# Fitting a minibinder to a PaaI family thioesterase

A surface made of strand, helix and loop poses a mixed chemical problem: its exposed backbone groups need hydrogen-bond partners, while the nonpolar side chains beside them need cover. The surface here belongs to a PaaI family thioesterase from Lysinibacillus endophyticus, and the design is a 76-residue helical minibinder. Nothing is measured: all structures and outcomes are computed predictions.

Target: MTSEYISPFWEHISLKVTLSADGKSEVTIPVQKEVLNFGGNVQGGVIATLIDVATGSAVASILSEGQKIVTTDLTIHYVLPGQGKMLTGKGHIKHKGRTLAVANGEVFNDAGQLIALGSASFRIIE

Starting design: SKLTKADRKAIRAIQEKVGAKQAKNGGKDLSKADIKEMAADIKKALKKHKGLRAGLFRLYQMLPLKQAKQVAKLLQ

Folding the sequences together gives this model.
């Protein structure tokens, strides 16, 4: 039941979806050893995961029952090193058609600094 | 089952309350007392908003799986 909504990968990096409503989302991770590269910054792939999950959760918040999405494109622009106590991904939908959804996402640290921004496209499947 | 505007508002109120606690503790796991309080808030909301059950997954996704299971068990 609950395991259907929480990925083992999310568990491994302590990712939580703290808001998913009305085409908007917030997603958090603590900055801890599981997400760090050898330089002590959050790995770029984890930041990309934050944007993928944030954009996907924003789209999922307005899907009809039975609809699913798969990511078809993900673009990330890394602005600052992933540093702080916690990173927050924020997603907001830009477009929803019958088969295509597009959303933008941003990642901030707990000091309010912009770490990364991007967009994702999704195929809507029934 | 489709969530009404009232159902979504009730879910969002719980999300905001839990999220504020998570922000104060740096995103760490909620205490046992906070988990009990969250479950009680959900139970109360379910009495007023029968359709809210279709949206419980949004509240579970706020928690580590172990705590989500604890909340779900308390709702039984």
């Amino acid at each position: 039941m609950t395991s259907e909504y929480i990925s083992p990968f999310w568990e491994h990096i302590s990712l939580k979806v703290t808001l998913s409503a009305d085409g908007k989302s917030e997603v958090t991770i603590p900055v801890q050893k599981e997400v760090l590269n050898f330089g002590g910054n959050v790995q770029g792939g984890v930041i990309a995961t934050l944007i993928d999950v944030a954009t996907g959760s924003a789209v999922a918040s307005i899907l009809s029952e039975g609809q699913k999405i798969v990511t078809t494109d993900l673009t990330i622009h890394y602005v600052l090193p992933g540093q702080g106590k916690m990173l927050t991904g924020k997603g907001h939908i830009k477009h929803k058609g019958r088969t295509l959804a597009v959303a933008n996402g941003e990642v901030f640290n707990d000091a309010g600094q912009l770490i990364a921004l991007g967009s994702a496209s999704f195929r809507i499947i029934e | 089952s489709k969530l009404t505007k009232a159902d979504r508002k009730a879910i969002r109120a719980i999300q905001e309350k839990v999220g504020a606690k998570q922000a104060k503790n740096g995103g760490k796991d909620l205490s046992k007392a906070d988990i009990k309080e969250m479950a009680a808030d959900i139970k109360k909301a379910l009495k007023k908003h029968k359709g809210l059950r279709a949206g419980l997954f949004r509240l579970y996704q706020m928690l580590p799986l172990k705590q989500a299971k604890q909340v779900a068990k308390l709702l039984q």

The starting design is the first baseline. Binder Q61 lies against target Y5 and W10, while binder Y60, L65 and A68 gather around target T2. Binder R8 and R12 form salt bridges with target D22.

## Round 1: Y60->S/L65->Y

Here Y60->S/L65->Y sharply lowers predicted binding. In the baseline, binder Y60 in helix 3 covers target T2, and binder L65 in helix 4 nests among target T2, S3, I6 and E11. The variant cannot be placed reliably. Lost cover and crowding are both plausible causes, and neither change is kept.

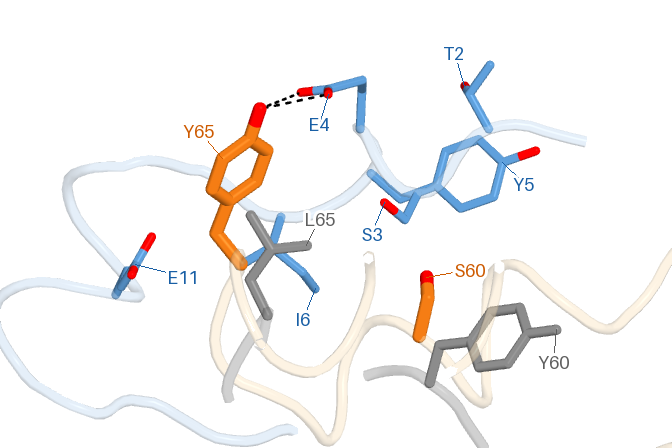
Y60->S/L65->Y near target T2, S3, I6 and E11, with old side chains gray, new ones orange and target residues blue. Only one of the repeated predictions is pictured each time, with dashes for its possible hydrogen bonds; only those that persist from model to model count as bonds in the text.

## Round 2: A72->E

A helix 4 change, A72->E in the binder, leaves predicted binding about as it is. Alanine only grazes target T2, and the longer glutamate rests against it. The added contact brings no clear benefit, so the baseline stands.

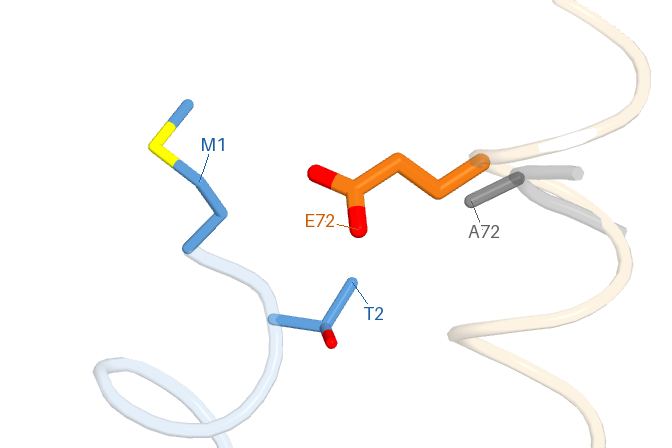
A72->E beside target M1 and T2.

## Round 3: Y60->L

When Y60->L is applied, predicted binding weakens. Tyrosine lies against target T2, whereas the leucine variant has no dependable placement. A broad ring may cover this threonine better than a branched chain does. Y60 stays.

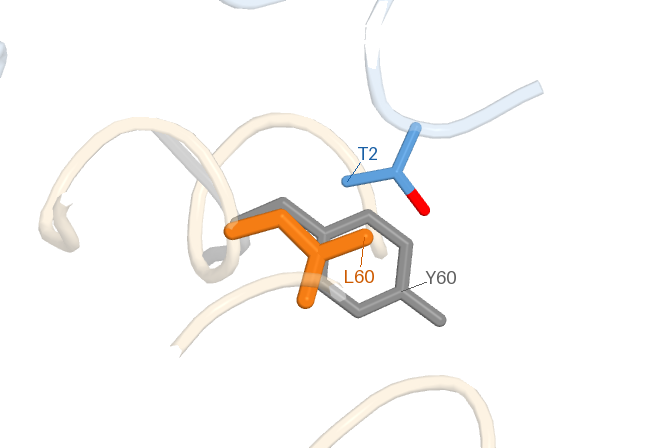
Y60->L beside target T2.

## Round 4: Q15->Y/Q61->A

Put simply, Q15->Y/Q61->A is predicted to make this binder stick far less tightly. Binder Q15 in helix 1 normally meets target L19. Binder Q61 in helix 3 contacts target Y5 and W10 and hydrogen-bonds to the Y5 backbone, a side-chain bond alanine cannot make. The new arrangement is uncertain, and the pair is dropped without either change being singled out.

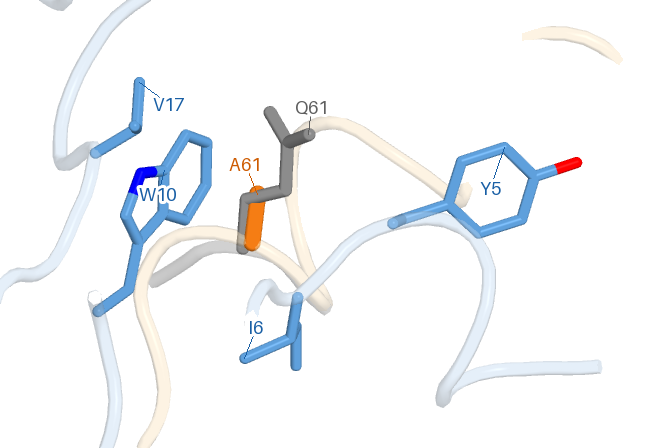
Q61->A, laid onto the earlier design's pose, with target Y5, I6, W10 and V17.

## Round 5: Q15->Y

For the Q15->Y variant, we'd expect binding to be much weaker than the baseline's. Tyrosine alone is thus enough to unsettle the modelled complex, perhaps because its ring cannot fit where glutamine meets target L19. The cost of Q61->A remains unknown, and Q15 stays.

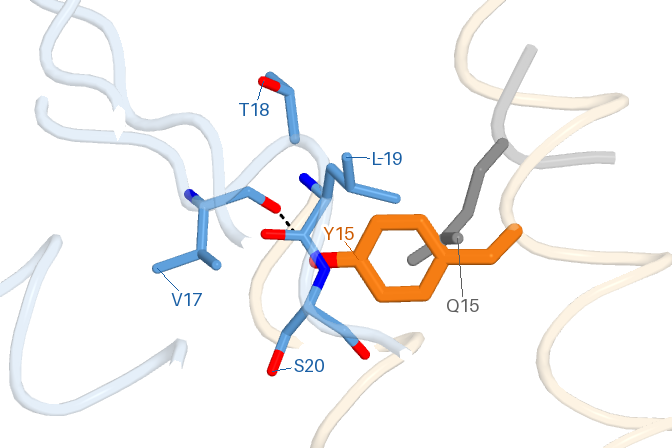
Q15->Y beside target V17 through S20.

## Round 6: M62->Q/L63->F

M62->Q/L63->F: a much worse binder, by prediction. Binder M62, ending helix 3, leans on target T18, while binder L63 in the next loop brushes target I6 and E11. The variant's position is unresolved. A polar amide may suit the threonine's methyl group less well, or the added ring may intrude. Both changes are dropped.

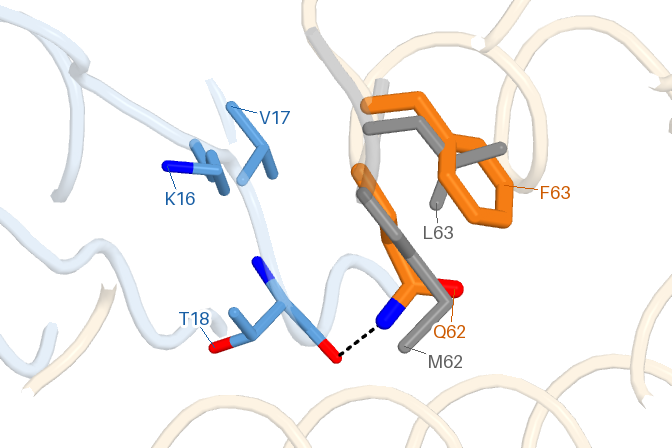
M62->Q/L63->F with target K16, V17 and T18.

## Round 7: M62->W/P64->A

Here M62->W/P64->A greatly lowers computed binding. Baseline M62 and loop residue P64 contact target T18 and K16, respectively, and no trustworthy arrangement replaces theirs. Tryptophan may be too bulky against this strand, although the alanine could also contribute. The baseline holds.

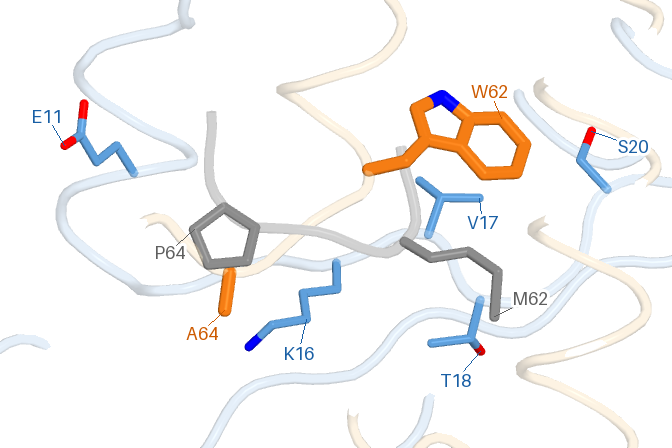
M62->W/P64->A near target E11, K16, T18 and S20.

## Round 8: D29->Q/F57->I

A loop and helix 3 pair, D29->Q/F57->I in the binder, weakens predicted binding. Binder D29 skims target K16, and binder F57 lies against target Y5. With the variant's contacts uncertain, either the loss of negative charge near lysine or an awkward fit of branched isoleucine could be responsible. Neither is retained.

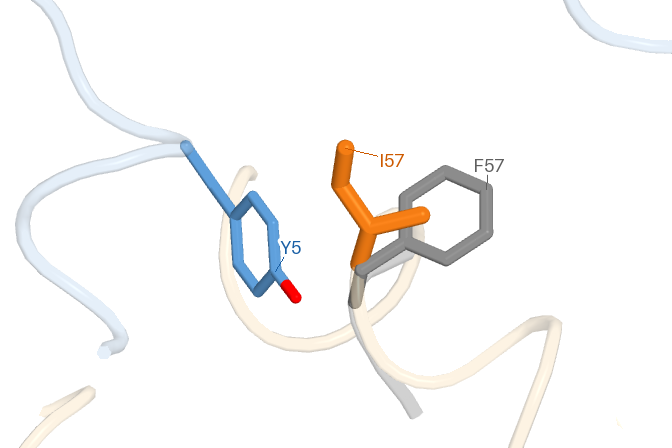
F57->I beside target Y5.

## Round 9: Q61->M/M62->N

When Q61->M/M62->N is applied, modelled contact with the target should weaken greatly. No convincing complex emerges. Methionine lacks the amide that bonds to the backbone of target Y5, and asparagine offers target T18 less nonpolar surface. Either loss could matter, and the pair is discarded.

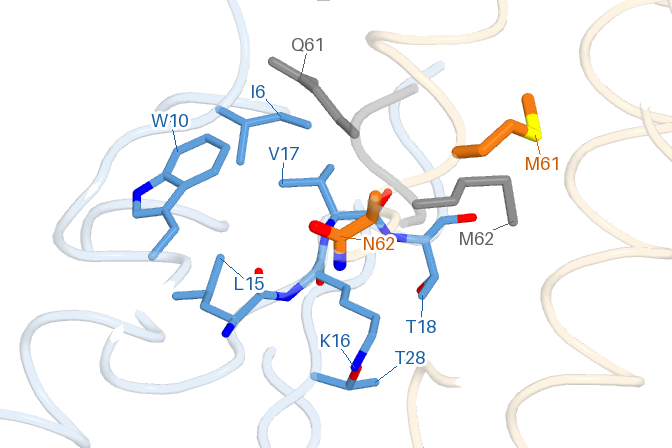
Q61->M/M62->N, laid onto the earlier design's pose, near target I6, W10, V17 and T18.

## Round 10: Q61->F

Put simply, Q61->F is expected to make this binder stick much less tightly. Target Y5 and W10 are aromatic, yet offering them a ring leaves the binder without a settled position. This isolated change suggests that the spot needs glutamine's hydrogen bond, its slim shape, or both. Q61 stays.

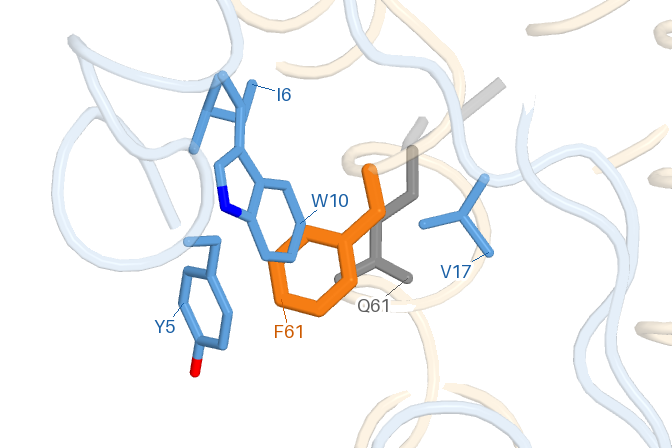
Q61->F among target Y5, I6, W10 and V17.

## Round 11: Q15->W

For the Q15->W variant, we'd expect binding to be far weaker than the baseline's. As with tyrosine, the placement becomes unreliable. Both results suggest that large rings fit poorly beside target L19, and glutamine remains.

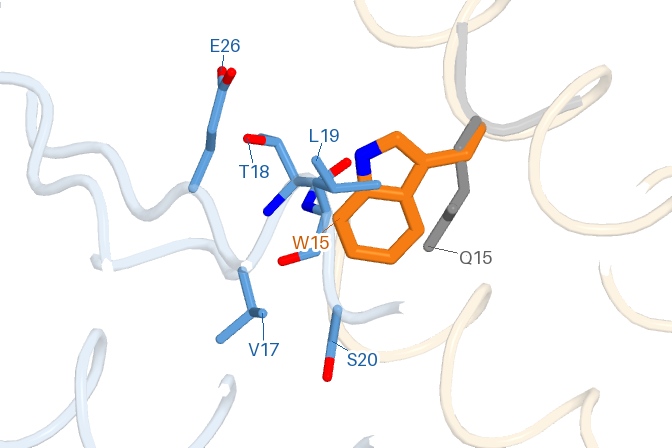
Q15->W, laid onto the earlier design's pose, near target L19, S20 and E26.

## Round 12: G27->N/A68->G

G27->N/A68->G: a worse binder in the prediction. Binder loop residue G27 hydrogen-bonds through its backbone to target K16, and binder A68 touches target T2. The variant's geometry is unclear. Asparagine may restrict the loop, while glycine removes a contacting methyl group and may loosen helix 4. The baseline is unchanged.

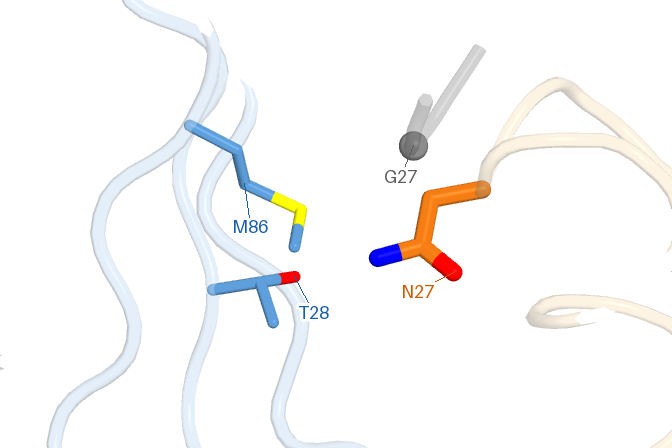
G27->N near target T28 and M86.

## Round 13: A23->I/F57->K

Here A23->I/F57->K raises predicted binding. Binder A23 in helix 1 has no steady partner, but isoleucine reaches the nonpolar target M86. Binder K57 preserves the contact with target Y5, plausibly through its methylene chain, and binder Y60 now meets that ring too. The credit cannot be divided, and both changes enter the baseline.

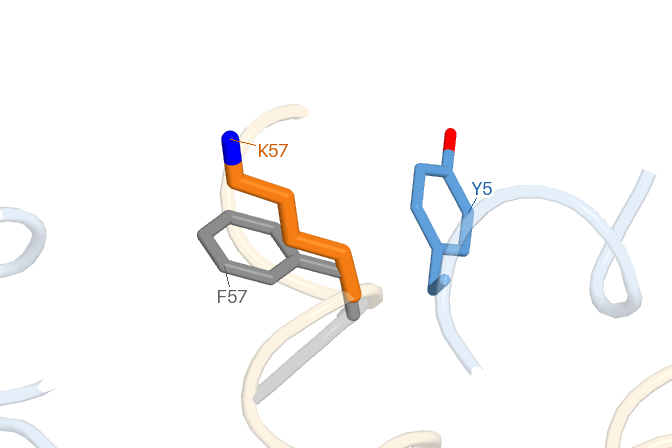
F57->K beside target Y5.

## Round 14: L65->M

A helix 4 change, L65->M in the binder, weakens computed binding. Methionine keeps the contacts with target S3 and I6 and the backbone hydrogen bond to target E11, but no longer fits closely against T2 or E11. Leucine's branched end seems to fill this spot better, and it stays.

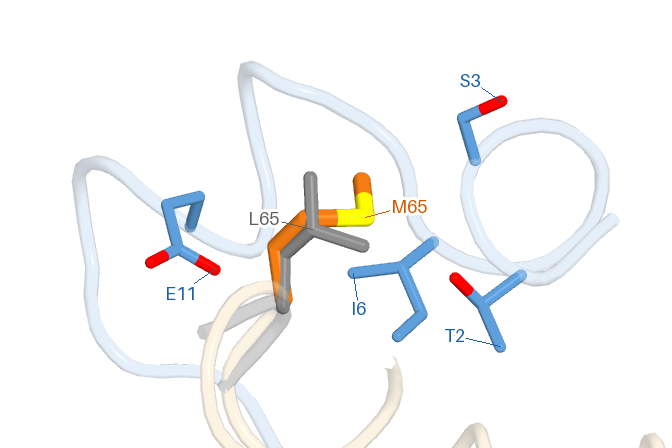
L65->M among target T2, S3, I6 and E11.

## Round 15: I14->L/A72->E

When I14->L/A72->E is applied, binding is predicted to weaken. Binder position 14 in helix 1 makes no lasting target contact with either side chain, and binder E72 again settles against target T2. These contacts do not explain the decline. The pair is dropped.

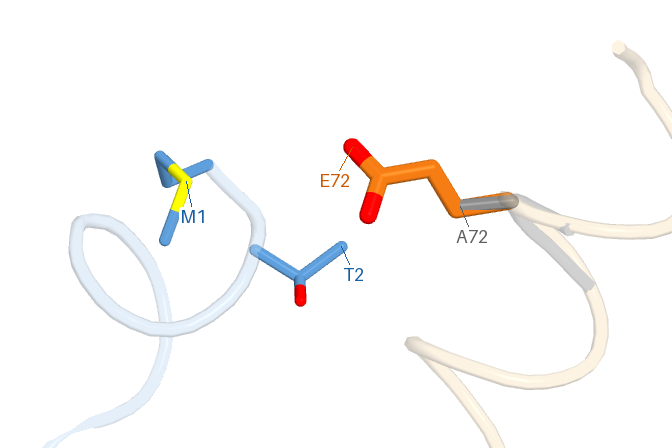
A72->E with target M1 and T2.

## Round 16: I14->L/P64->S

Put simply, I14->L/P64->S is predicted to make this binder stick more tightly. Binder L14 still has no steady partner. Serine trades proline's contact with target K16 for light touches on target I6, E11 and K16. Binder M62 gains a backbone-to-backbone hydrogen bond with target V17, while binder R8 loses its salt bridge to target D22. A more flexible loop may help, but neither change is isolated. Both join the baseline.

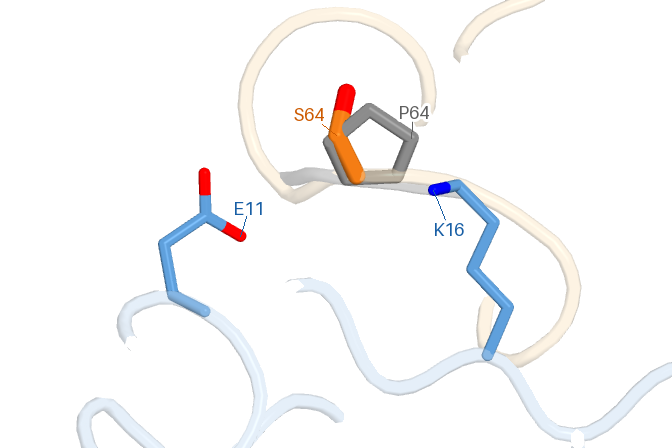
P64->S near target E11 and K16.

## Round 17: Q22->V

For the Q22->V variant, we'd expect binding to be much stronger than the baseline's. In helix 1, glutamine only skirts target K16, T18 and M86, whereas valine sits against T18. Binder Q15 gains a hydrogen bond to the backbone of target S20, and binder K28 meets target P30, although binder M62 loses its bond to target V17. A compact nonpolar side chain may seat the helix better on the strand. The change is kept.

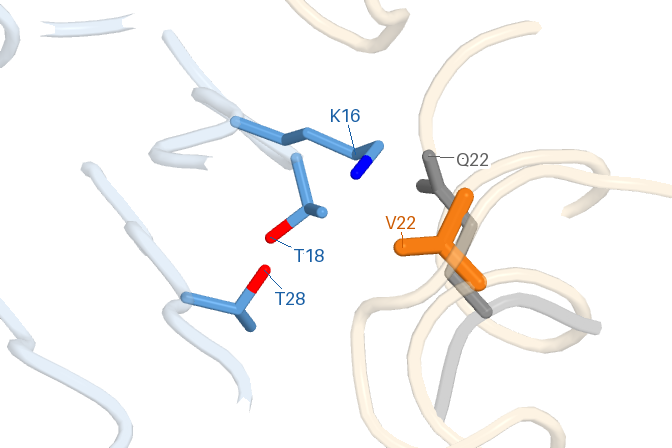
Q22->V near target K16, T18 and T28.

## The resulting design

The best design carries I14->L/Q22->V/A23->I/F57->K/P64->S. It is predicted to bind far better than the start, with a confidently modelled interface.

Final design: SKLTKADRKAIRALQEKVGAKVIKNGGKDLSKADIKEMAADIKKALKKHKGLRAGLKRLYQMLSLKQAKQVAKLLQ

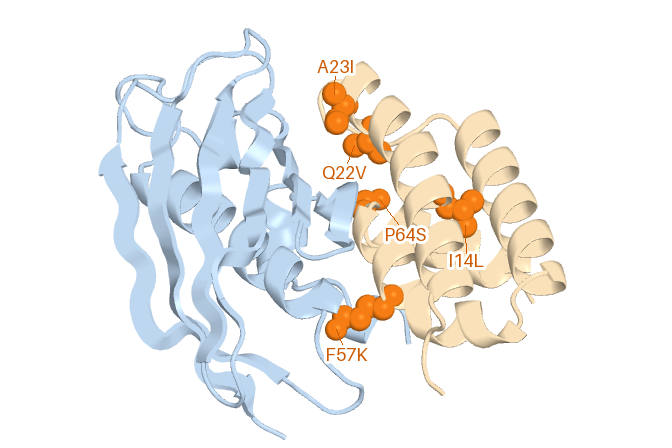
The final complex, with the target pale blue, the binder pale orange and side chains that differ from the start as orange spheres.

## What this target wants

The predictions favor polar partners for the target's backbone. Binder Q61 bonds to target Y5 and V17 while lying against W10, binder Q15 bonds to target S20, and binder R58 to target S20 and S61. Salt bridges join binder R12 to target D22 and binder D29 to target K16.

Around these, they favor closely fitted cover: binder V22 and M62 on target T18, binder L65 on target T2, S3 and I6, and the ring of binder Y60 on target T2 and Y5. Valine at 22 is the only gain traced to a single change, since binder L14, I23, K57 and S64 arrive in pairs.

They disfavor large rings at binder positions 15 and 61, leucine at 60 and methionine at 65. Every variant replacing binder M62 also fares badly, though always with a second change. Extra contact alone, as from binder E72, is not enough to improve predicted binding.